The target is a phage tail assembly protein from Moraxellaceae. Its site is a mostly helical surface, interrupted by a short loop, where hydrophobic side chains lie among charged ones. The binder is a nanobody, and both chains are numbered sequentially. All structures and binding outcomes here are computed, and none has been measured.

Target sequence: MSNQNQNTANPTHLVAEQLNTHTMIVLKFPIKNGLGETVSELKMRRAKVGDLRTVGQMKNEMEQELALFACLTGLVPEDLDLLDTADYKQIQDTFRKFSE

Starting nanobody: QVQLVESGGGLVQPGGSLRLSCAASGFSSDLFSNNAMGWFRQAPGQGLEAVAAINSDGSSTYYADSVKGRFTISRDNSKNTLYLQMNSLRAEDTAVYYCAAVFTLVGGHDFRPIYWGQGTLVTVSS

The predicted pose of the binder on its target:
């Protein structure tokens, strides 16, 4: 699938790469989540094809993108609405790098 | 299960025109209306090339440089049908053409197929 950049001949290497599947995003403008906690950074996992198929059931491209990012960052959708647009752009840029 | 079925392929002379159609069939029409759609092609011995894409409501389109000005993508969500009008066809347009539902970031040009059609062959030859 999209694993062509991985070295599959070394099992130890494969395990280490699987464990390092999250990207840390430091928010320029921290938010308060629904529990009143301050969120100043996000851990964002890589997307799988199944994630894309699942969100493809949402109404349109914007709803699909928001649902995907909620899934990948662990935020609830309502908390995504609180992000500064500069921080939302960081999430978009991180997702684009998953394809590279 | 969603099915995408292409039609309209065939043999045409250089300079000619063809119109491809892709009908969504099977379960629900919501998948078609909810998603951006695209046309991809694969010439013999070549990789897949994204040809054109259109967002879910039809308000934004994308074209590969090789087809700009000659091809027009459109959709009719009331009929769950995607179209590709191909004019001024050239020999290098010969390929199997695939319809796909795609994921894309809003405003992006990275179209990732999530469901595929079976393909329809277009041959441009004298």

Initially, the binder's CDR1 lies along target Gly56 to Lys59 and Gln64, and CDR2 meets target Glu61. CDR3 covers the helices, with its Phe103 against target Leu52, Leu68 and Phe95, among others. Each design is made from the best so far, called the parent.

With Asp110→Leu, predicted affinity is severely compromised. Binder Asp110 has no stable contact with the target, and the variant cannot be placed reliably, so contacts do not explain the result.

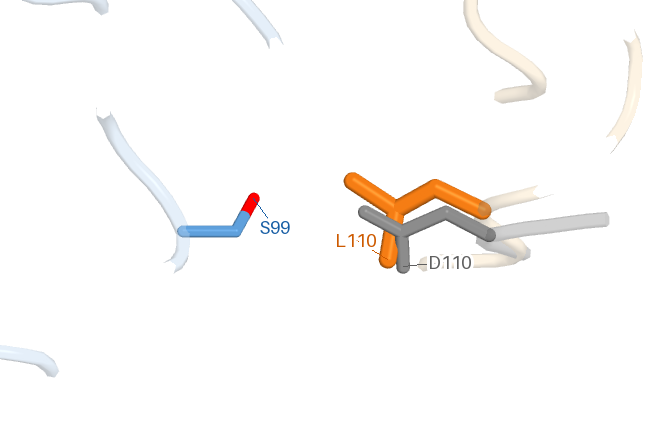
Asp110→Leu is overlaid on the parent's pose near target Ser99, with the old side chain gray, the new one orange and target residues blue. Each close-up shows one of several predicted models, with close polar atoms joined by dashes; a bond that most other predictions lack is treated as absent in the text.

Ser56→Arg with Leu105→Phe reads as a large loss for predicted binding. In the parent, Ser56 hydrogen-bonds to target Glu61, and Leu105 sits among target Glu65, Phe69, Phe95 and Arg96. No dependable pose emerges for the variant, and either bulkier side chain might be responsible.

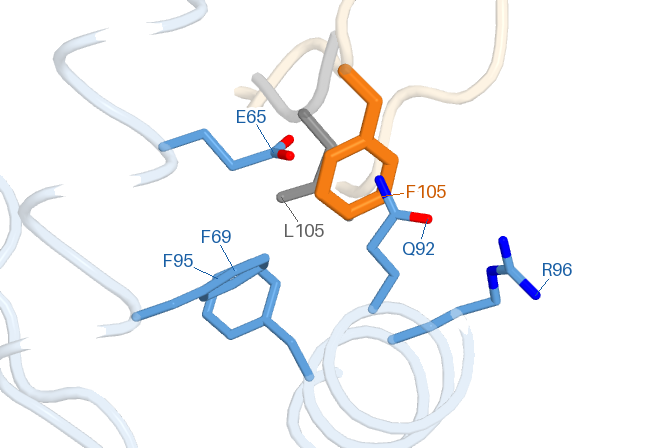
Leu105→Phe is shown among target Glu65, Phe69, Phe95 and Arg96.

After Ile114→Thr, modelled binding falls sharply. The isoleucine rests against target Leu52 and Arg53, and its backbone hydrogen-bonds to the latter. The variant's placement is uncertain, but the smaller, polar threonine plausibly covers this patch poorly.

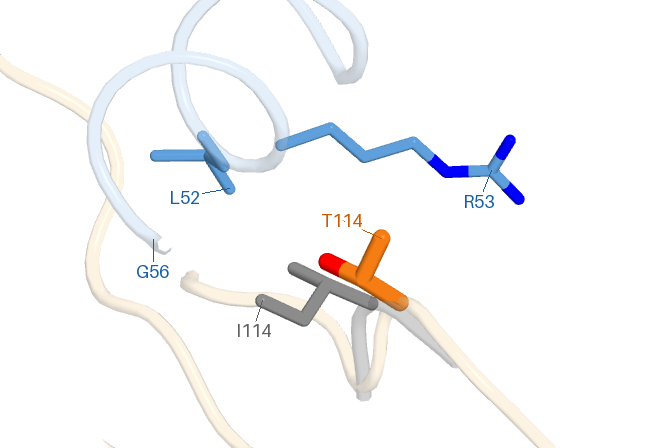
Ile114→Thr is overlaid on the parent's pose beside target Leu52, Arg53 and Gly56.

For Arg112→Tyr, predicted affinity is improved. Tyrosine keeps the arginine's contact with target Phe95 and hydrogen bond to Ser99, while adding packing against Leu52 and Ser99. A ring tipped with a hydroxyl seems to suit this partly hydrophobic, partly polar surface. This design becomes the parent.

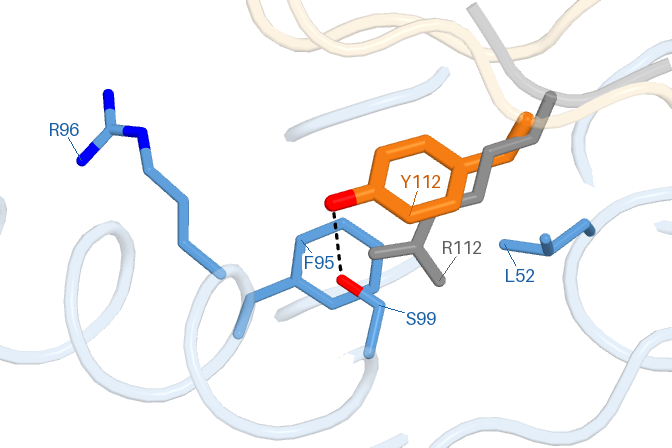
Arg112→Tyr is shown with target Leu52, Phe95, Arg96 and Ser99.

Val106→Ser with Ile114→Tyr amounts to a gain for predicted binding. Serine gives up the valine's packing against target Glu61 and Met62, but hydrogen-bonds to Glu65 and Gln92 through both backbone and side chain. Tyr114 preserves the isoleucine's contacts. Elsewhere, binder Asp110 gains a salt bridge to target Arg96, while Tyr112 loses its contact with target Leu52 and its bond to Ser99. Neither edit can be credited alone, and both are carried forward.

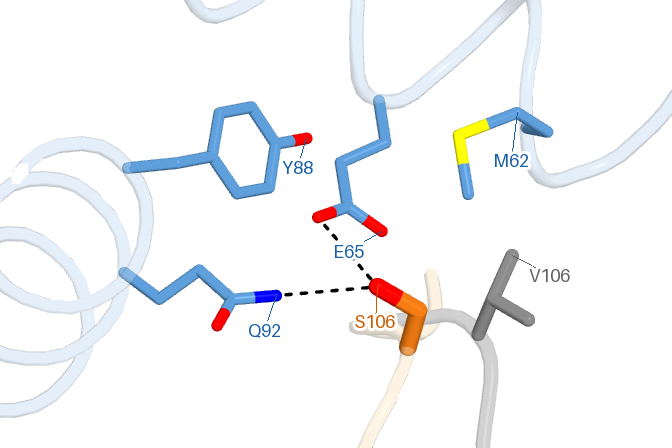
Val106→Ser is shown near target Met62, Glu65 and Gln92, with the old binder overlaid on the new pose.

With Ser56→Glu, computed binding drops steeply. The serine's hydrogen bonds to target Glu61 give way to a bond with that residue's backbone, and two carboxylates now lie close together. Their repulsion probably outweighs a new bond from binder Thr104 to the same glutamate.

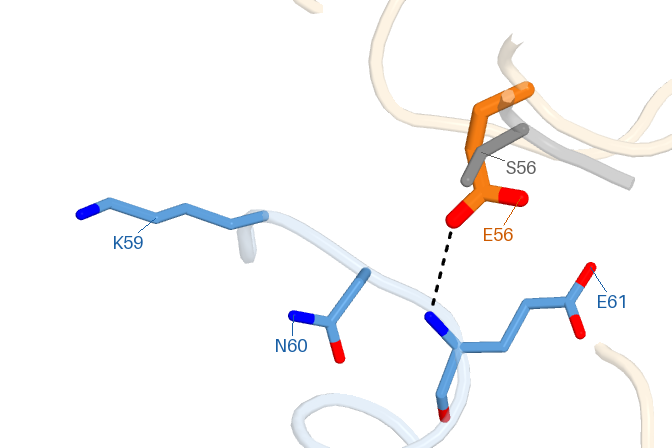
Ser56→Glu is shown beside target Lys59, Asn60 and Glu61.

For Asn55→Arg with Ser56→Trp, expected affinity is compromised. Arg55 forms a salt bridge to target Glu61, which the asparagine only grazes. Trp56 leans on that glutamate and keeps the backbone bond, but lacks the serine's hydroxyl bond, and binder Asn35 loses its packing against target Gly56. The favorable charge apparently fails to compensate.

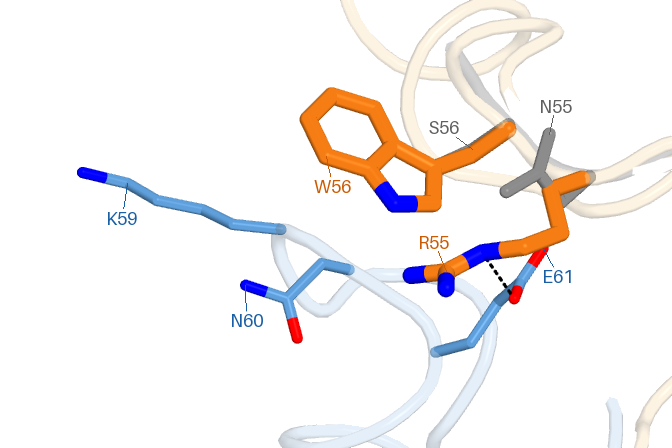
Asn55→Arg and Ser56→Trp are shown beside target Lys59, Asn60 and Glu61.

Ser106→Pro with Tyr114→Ile represents a large predicted loss for binding. Proline has neither a hydroxyl nor a backbone NH, and the bonds to target Glu65 and Gln92 are replaced by a backbone bond to Arg96. Binder Ile114 lacks the tyrosine's packing against target Arg53, and Leu105 parts from target Phe69, so the cost may be shared.

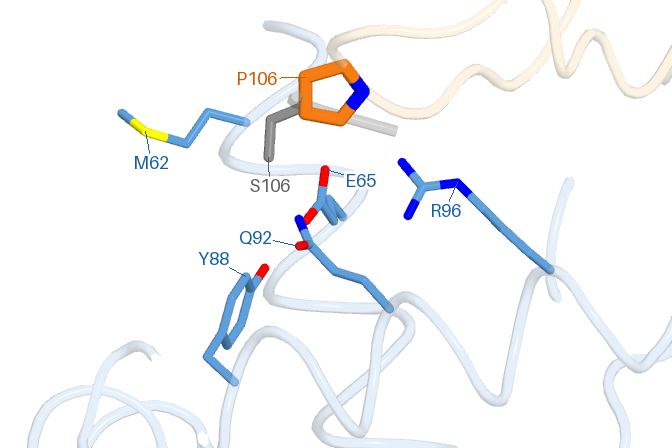
Ser106→Pro is shown with target Met62, Glu65, Gln92 and Arg96.

After Ser56→Asp with Leu105→Trp, modelled binding goes far down, and no trustworthy pose is found. Aspartate could repel target Glu61, and tryptophan could overfill the leucine's place by target Phe69 and Phe95, but both explanations are conjecture.

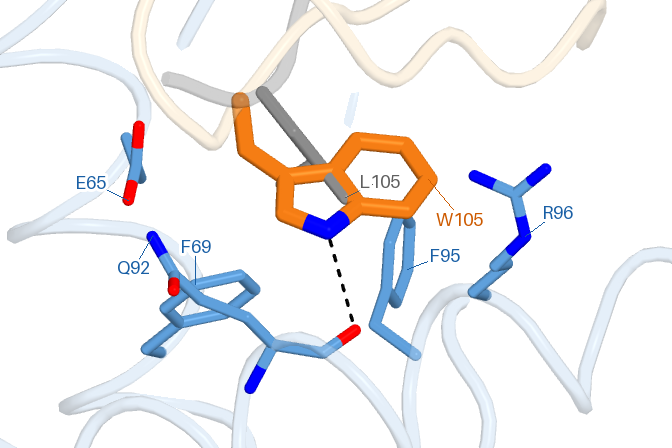
Leu105→Trp is shown among target Glu65, Phe69, Phe95 and Arg96.

For Ser106→Asn with Gly107→Asp, predicted affinity is reduced. Asn106 touches target Met62 but retains only the backbone bond to Glu65 from the serine's network, a likely cost. Asp107, like the glycine, merely brushes target Arg96, and binder Asp110 loses its packing there.

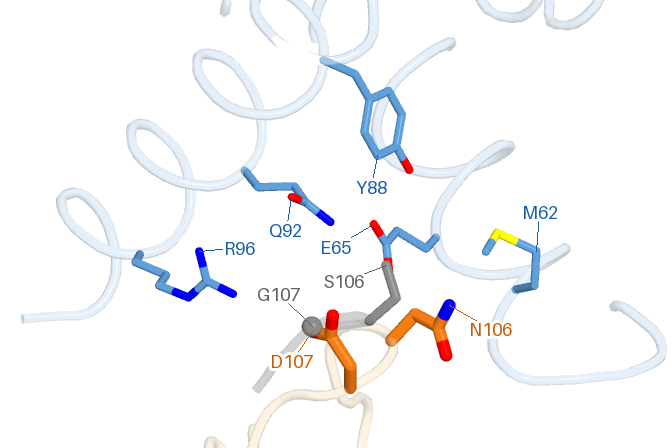
Ser106→Asn and Gly107→Asp are shown with target Met62, Glu65, Gln92 and Arg96.

Asn34→Glu with Tyr114→Leu reads as a heavy loss for computed binding. Glu34 still lies against target Met58 and Lys59, but cannot donate the asparagine's hydrogen bond to the Gln57 backbone. Leu114 loses packing against target Arg53, as does binder Tyr112 against target Ser99. Either edit could account for the decline.

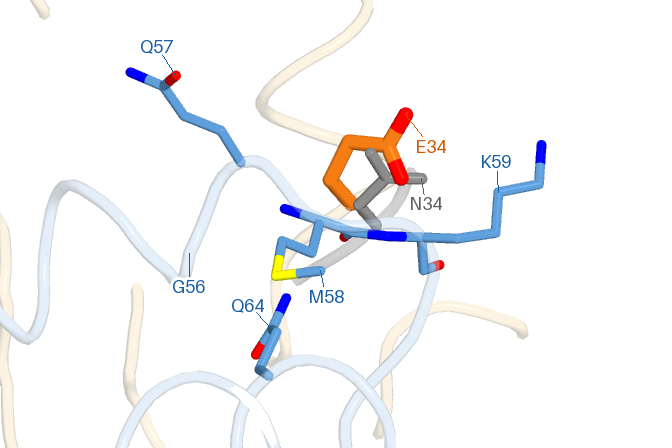
Asn34→Glu is shown along target Gln57, Met58, Lys59 and Gln64.

With Asn55→Ser and Tyr114→Phe, predicted binding goes up. Binder position 55 stays at the fringe of target Glu61, while Phe114 keeps the tyrosine's contacts and adds target Gly56. Binder Ala36 also comes against target Glu61. The ring may settle better without its hydroxyl, although that edit is not isolated. Both edits pass into the new parent.

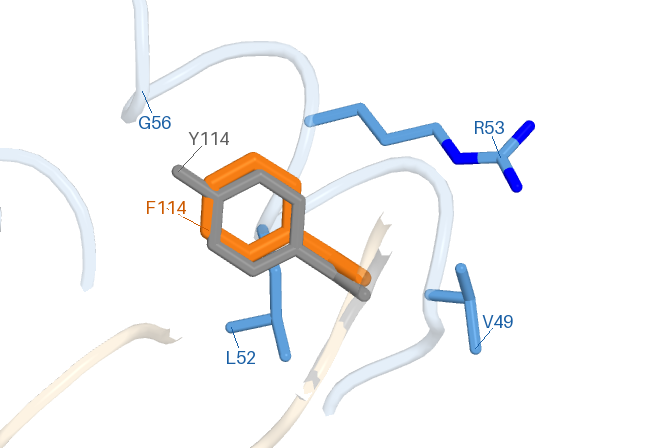
Tyr114→Phe is shown with target Val49, Leu52, Arg53 and Gly56.

For Asp30→Ser with Phe114→Ile, modelled affinity is compromised. Binder position 30 makes no lasting contact in either form. Isoleucine does not reach target Gly56, and binder Asn35 loses its hydrogen bond to target Gln64, which points tentatively to removal of the ring as the cause.

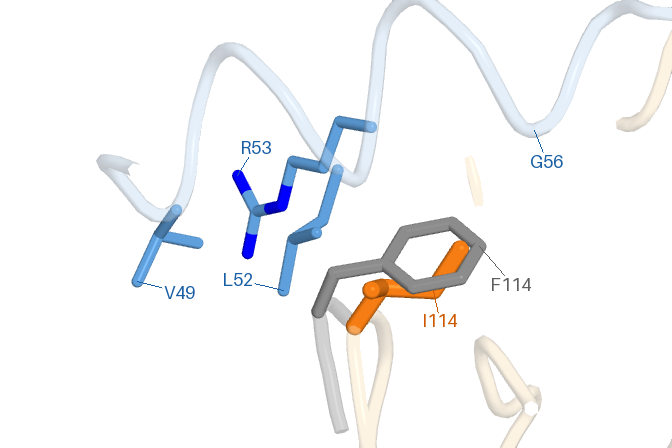
Phe114→Ile is shown with target Val49, Leu52, Arg53 and Gly56.

Tyr112→Met amounts to a large loss for predicted binding. Methionine still meets target Phe95 but not Ser99. Binder Ser106 also loses its backbone bond to target Gln92, and Asp110 its salt bridge to target Arg96, suggesting that the tyrosine helps position the surrounding loop.

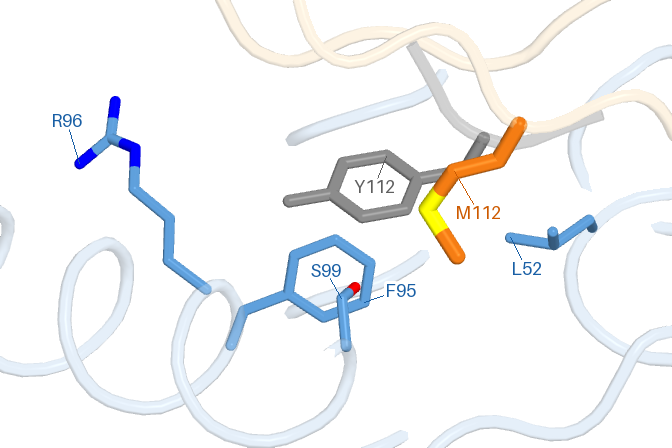
Tyr112→Met is shown with target Leu52, Phe95, Arg96 and Ser99.

After Ser55→Thr, computed binding stays about where it is. Both side chains only skim target Glu61, so the extra methyl group presumably has little to act on. The parent keeps its serine.

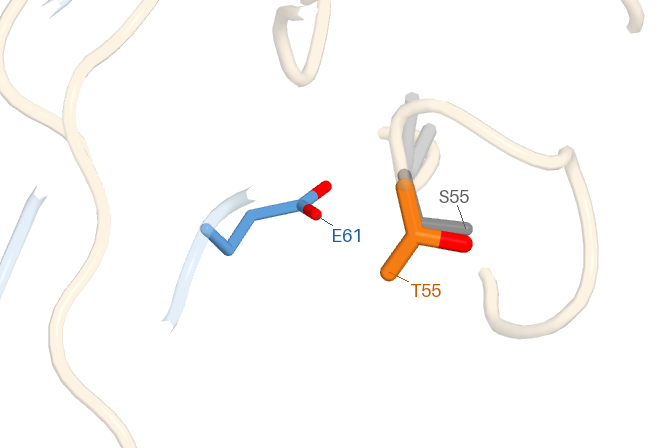
Ser55→Thr is shown near target Glu61.

For Phe114→Gln with Tyr115→Trp, expected affinity is lowered. Gln114 gains a hydrogen bond to the backbone of target Leu52 but gives up packing against Arg53 and Gly56. Trp115 lies against target Arg53 as the tyrosine does, so the lost coverage at 114 is the likelier explanation.

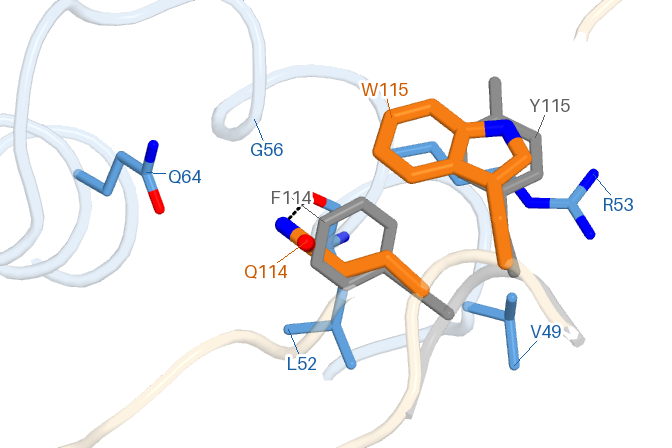
Phe114→Gln and Tyr115→Trp are shown with target Val49, Leu52, Arg53 and Gly56.

Asn35→Ser represents a loss for predicted binding. The asparagine bridges the backbone of target Gly56 and Gln64 with hydrogen bonds. Serine scarcely reaches either and is probably too short for the role.

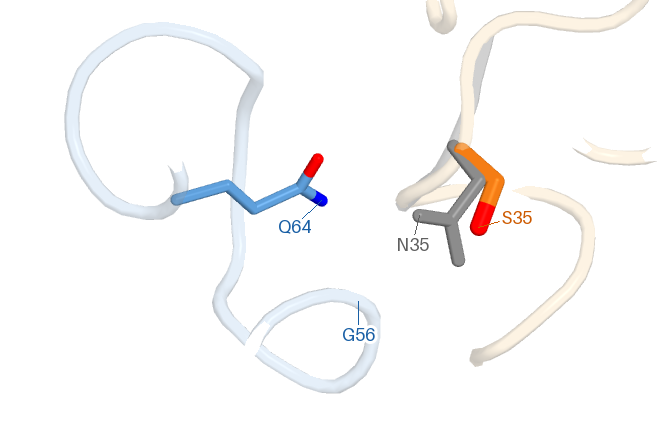
Asn35→Ser is shown with target Gly56 and Gln64.

The best design overall carries Asn55→Ser, Val106→Ser, Arg112→Tyr and Ile114→Phe. It is predicted to bind far better than the starting nanobody, and its interface is modelled with confidence.

Final nanobody: QVQLVESGGGLVQPGGSLRLSCAASGFSSDLFSNNAMGWFRQAPGQGLEAVAAISSDGSSTYYADSVKGRFTISRDNSKNTLYLQMNSLRAEDTAVYYCAAVFTLSGGHDFYPFYWGQGTLVTVSS

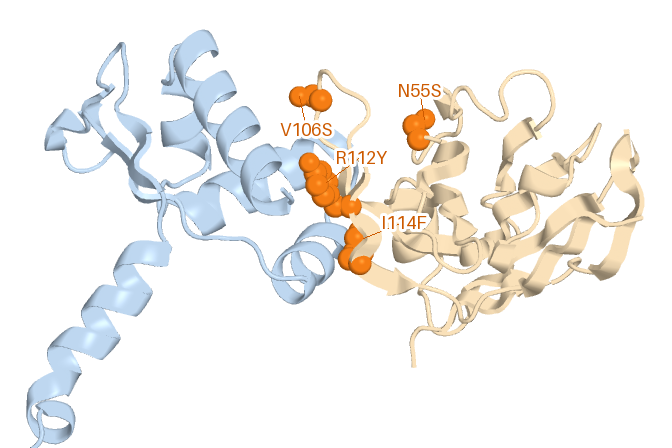
The final complex is shown with the target pale blue, the binder pale orange and side chains that differ from the start as orange spheres.

Against this target, the predictions favor a hydrophobic CDR3 core bordered by well-fitted polar contacts. Binder Phe103 and Leu105 cover the helical surface around target Phe95, although Phe103 is never varied and Leu105 is enlarged only alongside other edits. Tyrosine is preferred at binder position 112, beside target Phe95 and Ser99. Paired edits suggest an aromatic ring at 114, over target Leu52, Arg53 and Gly56, and a serine at 106, bonding to target Glu65 and Gln92.

Around this core, the predictions favor keeping binder Asn34 and Asn35 to hydrogen-bond with the target backbone, Ser56 facing target Glu61, and Asp110 near target Arg96. Binder position 55 accepts serine or threonine. The changes to avoid are a negative charge at 56, a shortened side chain at 35, leucine at 110, methionine at 112 and threonine at 114. On the weaker evidence of paired edits, bulk at 56 or 105, glutamate at 34 and proline at 106 are also disfavored.